Fitting an antibody to a charged helical surface on a DUF1878 protein

Charged side chains are comfortable in water, so a binder that covers them has to offer something in return. That is the problem posed by this DUF1878 family protein from Bacillaceae, where a largely helical site mixes acidic residues and arginines with a histidine and some nonpolar surface.

The target sequence is: MSKLEEERLATLEYYIDLLVKQMDGTRFPWDYLIIRGKLSRRDVQSIYDTCEELSKEMEKQKAEGFVTFSPLLLQFRHALPPGLPWEETINALHSQGLYISLMDEFHKLIKKK

The starting binder is an antibody Fv: VH: QVQLQESGPGLVKPSETLSLTCTVSGFSISSYDWHWVRQAPGKGLEWLGVIRSSGRILYNTPFTSRLTISVDTSKNQFSLKLSSVTAADTAVYYCARLRPSSRLHWGQGTLVTVSS VL: EIVLTQSPDFQSVTPKEKVTITCRASQSEDIIFHWYQQKPDQSPKLLIKHVSTLQSGIPSRFSGSGSGTDFTLTINSLEAEDAATYYCQQDYFGRLTFGQGTKLEIK

In silico complex, binder last:
């Protein structure tokens, strides 16, 4: 039973790899990045929890008169799984309508140079 | 309400393995980064390692050969094992959670004495 | 890898006076930087996050500043309850380093 289940999982992973080769990653770029980066549900939930907390902190800092949020971008970069491209992740989240206010502020910081 | 509670023996003999467990209540352990930090009597804070929410484990370089950090998600616990201890490993050991906003939340700490 | 060097190691200070503690990092790129306060027999407590952002509930007499590799914690008009050991701390992609600590005493 356990050996059979492992063979089934390996076959499913193989099918997913084949499907990913055929995907157009521009329609759902965050979903594509999840798949391509082989992110677990735990990884994805951790990223969402980070974005939620950073969004709350950003709104608090805006209310206190802050206009730039470089520390929040650095925290976001630090929270990503190893090997996940942080700039592509920002673009992907934004394109799929996730955490738009936070991603807008991050884009301003990136464009500054 | 998140609480961190360190537990384990307060006395360990030289050359043996120091073993500590941090029990977490209030949240799932898999959602955060979990650190071990120690402080020898009268000395400063020393970072030992982390298990990140991704599952990746990082060790402070001097400890890479002696230190093992592990997690048991079913018990909502993470653990530290430090092998081949000497008197230099006598310290208060803290577990700590790193919030995504970079705030460490510290346990109460537990003193471990290495003595014959 | 990243070393934080605090100065001074120890300072005895008259109440109501200004205290300055410095921390020098061996690099400045991509570090997250904080200040902690630790009173005897207690866990460390976050004072200032991200160089200069005062943690909620911390008195406004505490402030932080810094650029490049040089960081400063300032206590204006020291109070008796500020007697403690202060640590700078950096985070580099999950790897933490602490300064050696600065012990403040009240005269």
């Amino acid at each position: 039973m356990s050996k059979l289940e492992e063979e089934r999982l390996a076959t499913l992973e193989y099918y997913i790899d084949l499907l990913v080769k055929q995907m157009d990653g521009t329609r759902f770029p965050w979903d594509y990045l999840i798949i391509r980066g082989k992110l677990s549900r735990r990884d994805v939930q951790s990223i969402y929890d980070t974005c939620e907390e950073l969004s709350k902190e950003m709104e608090k800092q805006k209310a206190e008169g802050f206009v730039t949020f470089s520390p929040l971008l650095l925290q976001f970069r630090h929270a990503l799984p190893p090997g996940l491209p942080w700039e592509e992740t920002i673009n992907a989240l934004h394109s799929q309508g996730l955490y738009i206010s936070l991603m807008d502020e991050f884009h301003k910081l990136i464009k500054k140079k | 309400q998140v609480q961190l509670q360190e537990s384990g023996p307060g006395l360990v003999k030289p050359s043996e393995t120091l073993s500590l467990t941090c029990t977490v209540s209030g949240f799932s352990i898999s959602s955060y980064d979990w650190h071990w930090v120690r402080q020898a009597p009268g000395k400063g804070l020393e970072w030992l390692g982390v298990i990140r929410s991704s599952g990746r484990i990082l060790y402070n370089t001097p400890f890479t050969s002696r230190l093992t950090i592990s997690v048991d998600t079913s018990k909502n616990q993470f653990s530290l094992k430090l092998s081949s201890v000497t008197a230099a490993d006598t310290a208060v050991y803290y577990c700590a959670r790193l919030r995504p906003s970079s705030r460490l939340h510290w346990g109460q700490g537990t003193l471990v004495t290495v003595s014959s | 890898e990243i070393v934080l060097t605090q100065s001074p190691d120890f300072q005895s200070v008259t109440p109501k006076e200004k205290v300055t503690i410095t921390c020098r990092a061996s690099q400045s790129e991509d570090i997250i930087f904080h200040w902690y306060q630790q009173k005897p027999d207690q866990s460390p407590k976050l004072l200032i996050k991200h160089v200069s952002t005062l943690q909620s509930g911390i008195p406004s007499r505490f402030s932080g500043s810094g650029s490049g590799t040089d960081f400063t914690l300032t206590i204006n008009s020291l109070e008796a309850e500020d007697a403690a050991t202060y640590y700078c701390q950096q985070d580099y992609f999950g790897r933490l380093t602490f300064g050696q600590g600065t012990k403040l005493e009240i005269k």

Binder residues are marked HC (heavy chain) or LC (light chain), and numbering runs sequentially along each chain. All contacts and outcomes here reflect how a computational model sees the interface, and none was measured in a lab.

At the start, the HC loops meet target residues including Arg42, Ser46, Thr50 and Glu53, while the LC loops gather around target Leu74, Gln75, Arg77 and His78. Each mutant is made from, and compared with, the best design so far, called the incumbent.

Q: What happens when LC aspartate 30, in CDR-L1, is mutated to tyrosine?

A: Predicted affinity decreases sharply. LC Asp30 forms a salt bridge with target Arg77 and a backbone hydrogen bond to target His78. Tyrosine replaces the charge with a bulky ring, and the model can no longer place the antibody reliably. The starting design remains the incumbent.

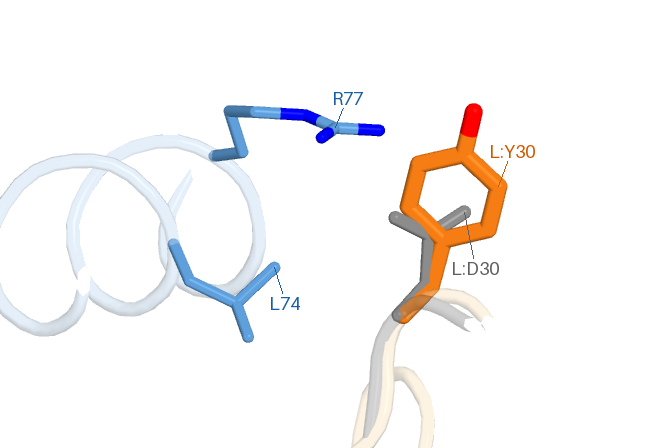
LC aspartate 30 (gray) to tyrosine (orange), overlaid on the incumbent's pose, with target Leu74 and Arg77 in blue. Throughout, dashed lines are the polar contacts of just the one model drawn; some don't hold up in repeat predictions, and the text doesn't count them.

Q: What about LC aspartate 30 to tryptophan?

A: This is also predicted to be very harmful. Tryptophan offers a broad surface for packing but cannot form a salt bridge with target Arg77. The mutant's pose is uncertain, so lost charge and added bulk are both plausible causes.

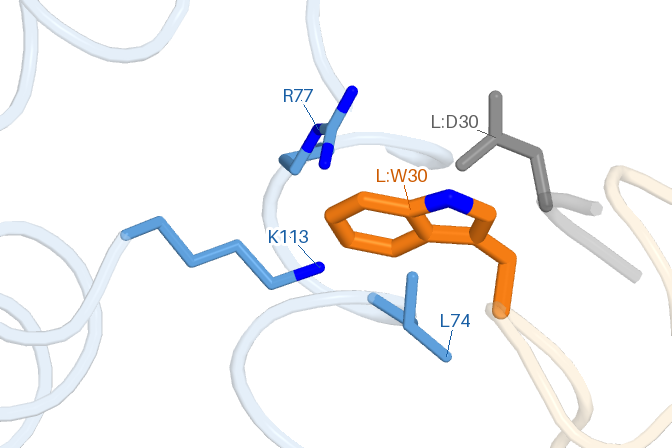
LC aspartate 30 to tryptophan, with target Leu74, Arg77 and Lys113.

Q: How does LC aspartate 30 to asparagine fare?

A: It is predicted to impair binding, though less severely than the rings. Asparagine is nearly the same size as aspartate but neutral, and again no dependable pose emerges. Together, these mutants suggest that the charge facing target Arg77 matters and that bulk adds a further penalty. LC Asp30 stays.

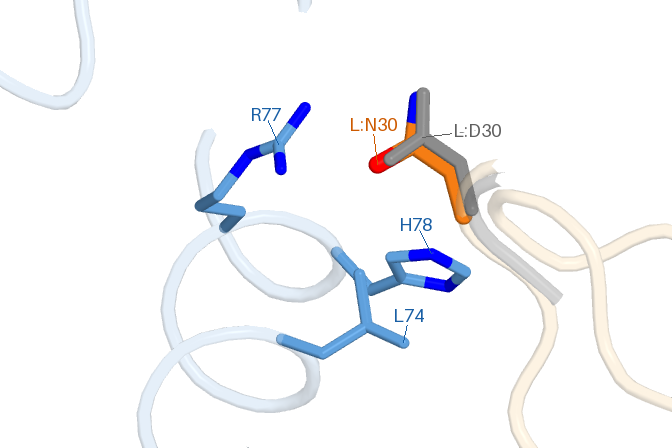
LC aspartate 30 to asparagine, overlaid on the incumbent's pose, with target Leu74, Arg77 and His78.

Q: In CDR-L3, what does LC phenylalanine 93 to tryptophan do?

A: Predicted affinity decreases, and the mutation is dropped. LC Phe93 rests against target His78 and also makes a backbone hydrogen bond to it. The larger indole may not fit that arrangement, although the modelled complex is too uncertain to show how.

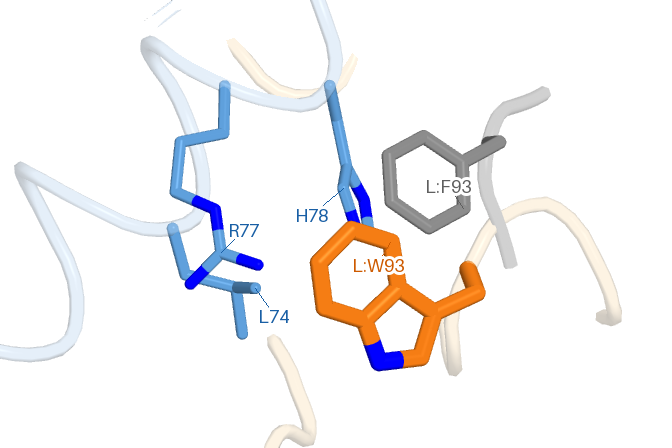
LC phenylalanine 93 to tryptophan, with target Leu74, Arg77 and His78.

Q: What is the effect of HC serine 31 to arginine, in CDR-H1?

A: It is predicted to improve binding greatly. The short serine only grazes target Ser46 and Asp49, whereas arginine forms salt bridges with target Asp49 and Glu52. These acids lie about a helical turn apart, and a long, positively charged side chain seems well suited to reaching them. This mutant becomes the incumbent.

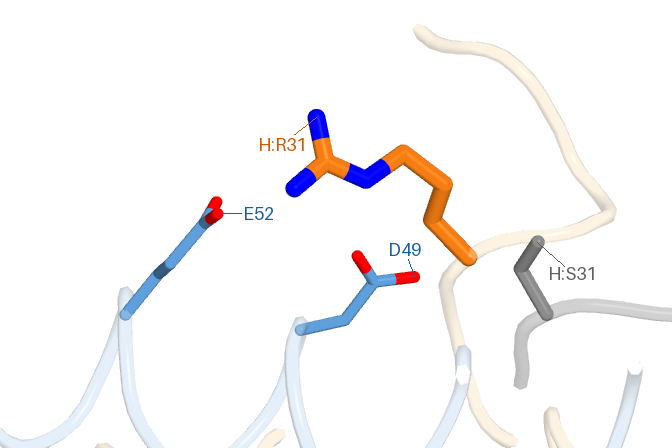
HC serine 31 to arginine, with target Asp49 and Glu52.

Q: What follows from LC isoleucine 32 to glycine, in CDR-L1?

A: Predicted affinity decreases steeply, so isoleucine stays. LC Ile32 nestles against target Leu74, Gln75 and His78. Glycine removes that side chain and makes the backbone more flexible, and either change could explain why the model fails to settle on a pose.

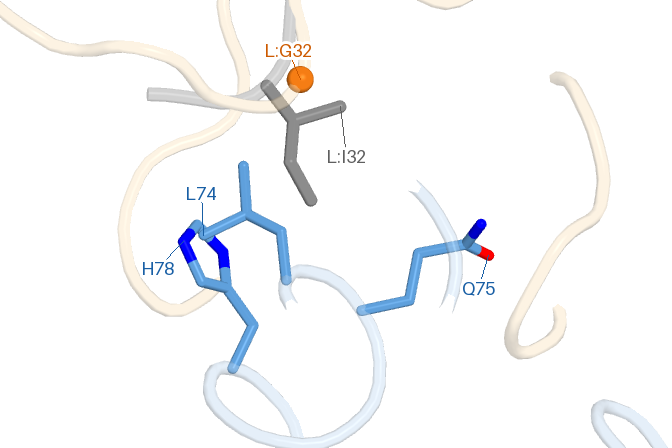
LC isoleucine 32 to glycine, overlaid on the incumbent's pose, with target Leu74, Gln75 and His78.

Q: How does HC arginine 56 to lysine, in CDR-H2, compare with the incumbent?

A: The mutation is predicted to be harmful. In the incumbent, HC Arg56 forms a salt bridge with target Asp43 and lies against target Pro81 and Pro82. Lysine keeps the charge but merely brushes Pro82, which suggests that arginine's reach and flat guanidinium group matter here. Arginine is retained.

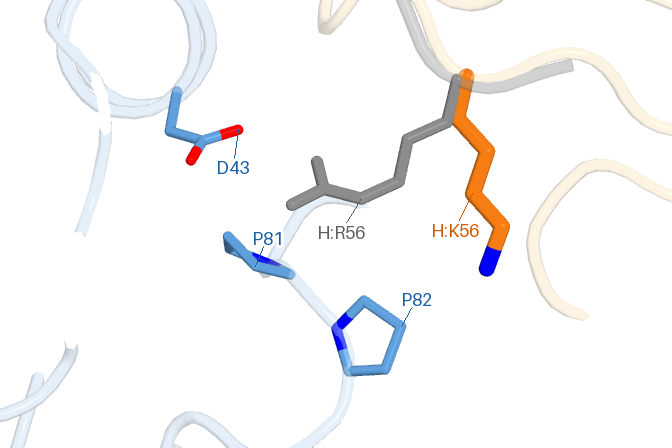
HC arginine 56 to lysine, with target Asp43, Pro81 and Pro82.

Q: What about HC arginine 31 to tyrosine?

A: It is predicted to impair binding severely and is set aside. A neutral ring cannot replace the salt bridges to target Asp49 and Glu52. The mutant has no trustworthy pose, but the result fits a preference for positive charge opposite these acids.

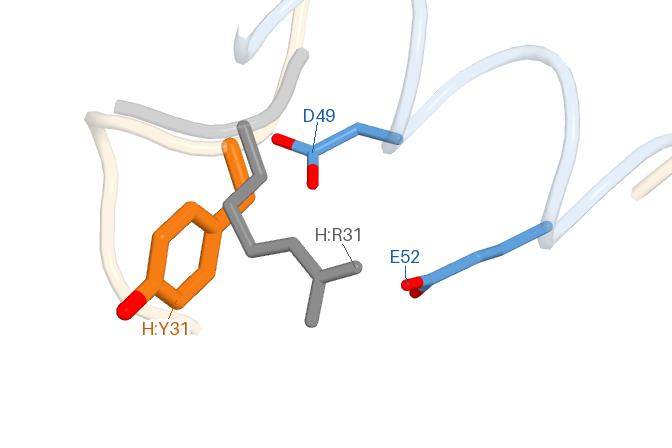
HC arginine 31 to tyrosine, overlaid on the incumbent's pose, with target Asp49 and Glu52.

Q: In CDR-H3, what comes of HC arginine 103 to glycine?

A: Predicted affinity increases, and this mutant becomes the incumbent. Neither residue makes consistent contact with the target, so the effect is probably indirect. Nearby, HC Pro100 gains packing against target Glu53 and HC Ser101 gains a backbone hydrogen bond to it, while LC His50 loses its packing against target Pro71. Glycine may let the loop settle more comfortably on the helix.

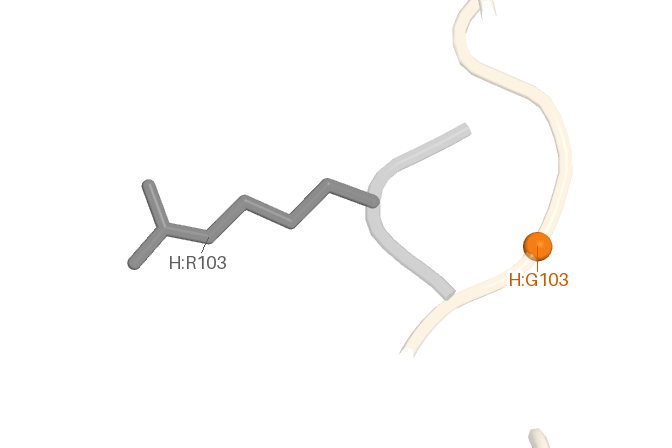
HC arginine 103 to glycine, with the earlier binder overlaid on the new pose and no target residue near enough to draw.

Q: What does HC arginine 31 to lysine do?

A: It is predicted to be harmless, with no clear gain, so arginine stays. In this incumbent's model, HC Arg31 makes only glancing contact with target Asp49, and lysine does the same. The earlier salt bridges evidently vary between models, and positive charge near the acids may count for more than exact geometry.

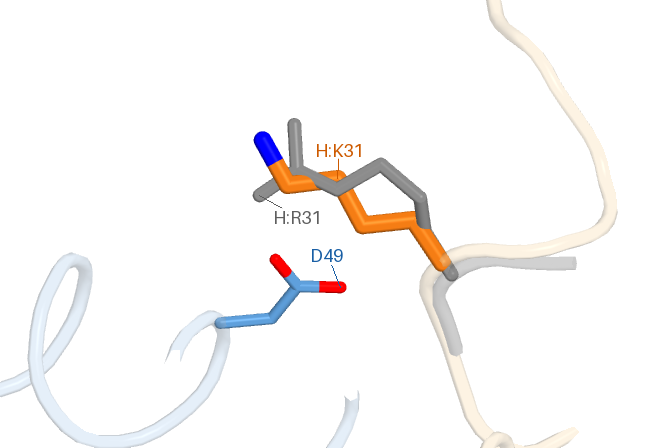
HC arginine 31 to lysine, with target Asp49.

Q: How does LC isoleucine 32 to phenylalanine fare?

A: Predicted affinity decreases markedly, and the incumbent holds. The ring still lies against target Leu74, Gln75 and His78, but CDR-H3 suffers. HC Arg99 loses packing against target Glu53, HC Pro100 loses packing against target Thr50, and HC Ser101 loses its backbone hydrogen bond to Glu53. The extra bulk may shift the whole antibody on the site.

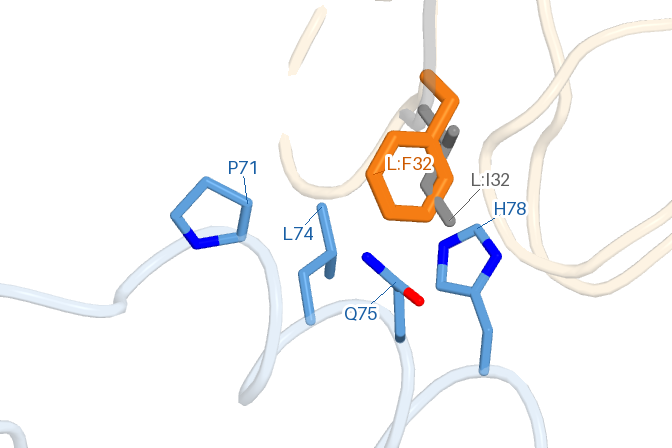
LC isoleucine 32 to phenylalanine, with target Pro71, Leu74, Gln75 and His78.

Q: What happens with LC aspartate 91 to threonine, in CDR-L3?

A: The mutation is predicted to be helpful and is carried into a new incumbent. Both residues only skim target His78, so the contacts do not explain the gain. One possibility is that a neutral side chain costs less to shield from water than a charge with no salt bridge to the target.

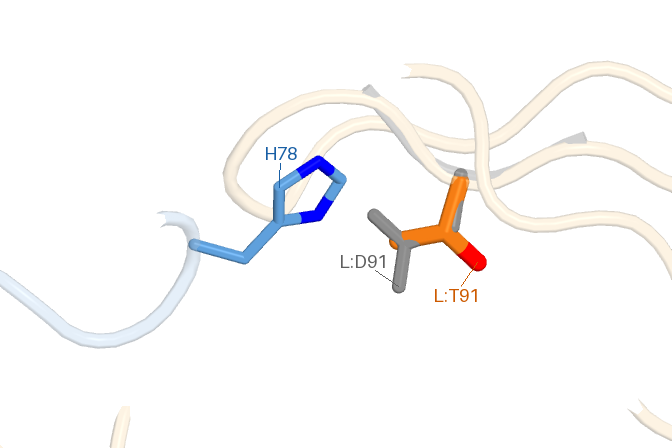
LC aspartate 91 to threonine, with target His78.

Q: What is the effect of HC arginine 52 to serine, in CDR-H2?

A: It is predicted to impair binding, so arginine is kept. HC Arg52 makes a hydrogen bond to the backbone of target His78. Serine appears too short to span that gap and is left with only a faint contact with target Arg42.

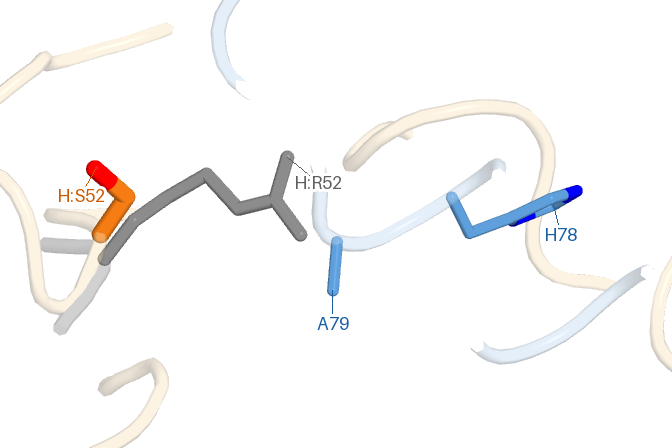
HC arginine 52 to serine, with target His78 and Ala79.

Q: In CDR-L2, what does LC histidine 50 to glutamate do?

A: Predicted affinity is about unchanged, and histidine stays. Glutamate keeps the hydrogen bond to target Gln75 but gives up the packing against it. Elsewhere, HC Arg31 trades its salt bridge with target Asp49 for bridges with Glu52 and Glu53, and HC Tyr32 gains a hydrogen bond to target Glu53. HC Arg99 and HC Pro100 lose packing against target Glu53 and Thr50, respectively. The gains and losses seem to cancel.

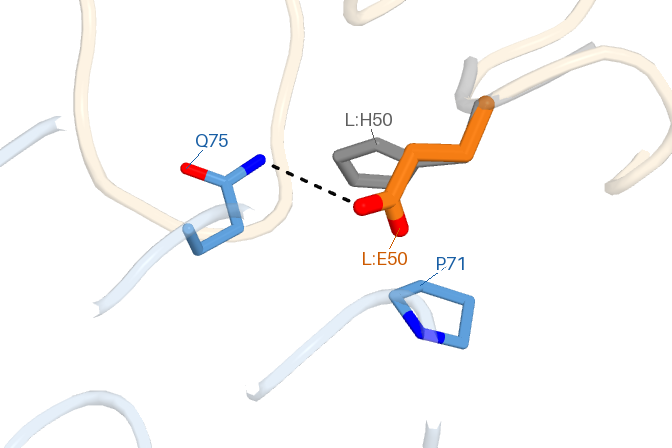
LC histidine 50 to glutamate, with target Pro71 and Gln75.

Q: What about LC isoleucine 32 to tyrosine?

A: This is predicted to be very harmful and is not kept. The model finds no reliable arrangement to replace isoleucine's fit against target Leu74, Gln75 and His78. Alongside glycine and phenylalanine, the result suggests a space that needs filling but accommodates an aromatic ring poorly.

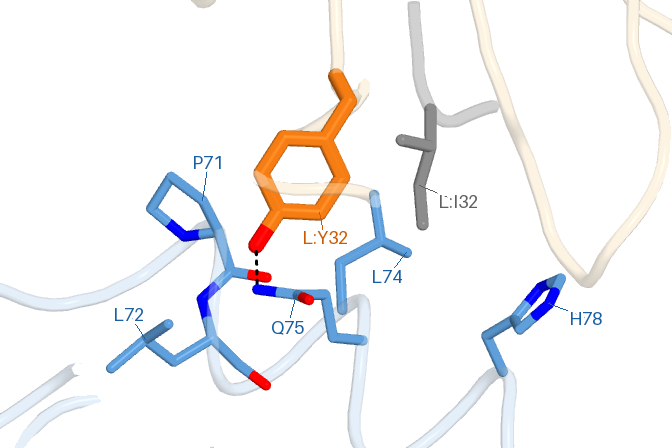
LC isoleucine 32 to tyrosine, with target Pro71, Leu72, Leu74, Gln75 and His78.

The best design overall combines HC serine 31 to arginine, HC arginine 103 to glycine and LC aspartate 91 to threonine. It is predicted to bind far better than the start, and its interface is modelled with confidence.

Its sequence is: VH: QVQLQESGPGLVKPSETLSLTCTVSGFSISRYDWHWVRQAPGKGLEWLGVIRSSGRILYNTPFTSRLTISVDTSKNQFSLKLSSVTAADTAVYYCARLRPSSGLHWGQGTLVTVSS VL: EIVLTQSPDFQSVTPKEKVTITCRASQSEDIIFHWYQQKPDQSPKLLIKHVSTLQSGIPSRFSGSGSGTDFTLTINSLEAEDAATYYCQQTYFGRLTFGQGTKLEIK

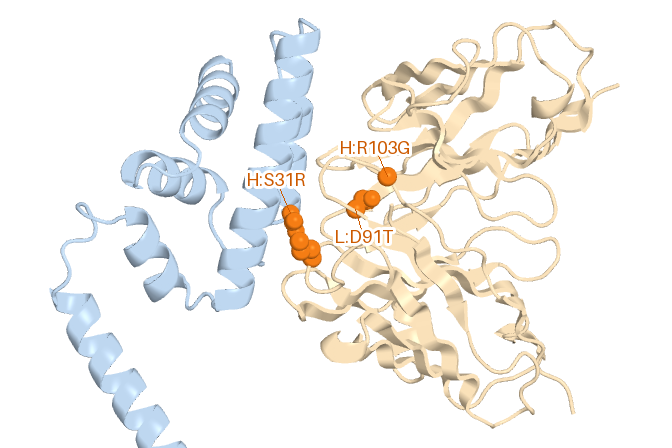
The whole final complex, with the target in pale blue, the binder in pale orange and the side chains that differ from the start as orange spheres.

What this target wants, according to the predictions, begins with matched charges. They favor arginine or lysine at HC 31 near target Asp49, arginine over lysine at HC 56 near target Asp43, and aspartate at LC 30 opposite target Arg77. Around target His78, they favor the long reach of HC Arg52, the ring of LC Phe93 and the medium-sized, branched side chain of LC Ile32. HC Arg99, HC Pro100 and HC Ser101 hold target Glu53, though no mutant tests them directly, and either histidine or glutamate at LC 50 can hydrogen-bond to target Gln75.

Where there is little direct contact, the predictions prefer glycine to arginine at HC 103 and threonine to aspartate at LC 91. They argue against aromatic rings at LC 30, LC 32 and HC 31, against neutralizing LC Asp30 or enlarging LC Phe93, and against cutting back LC Ile32 or HC Arg52.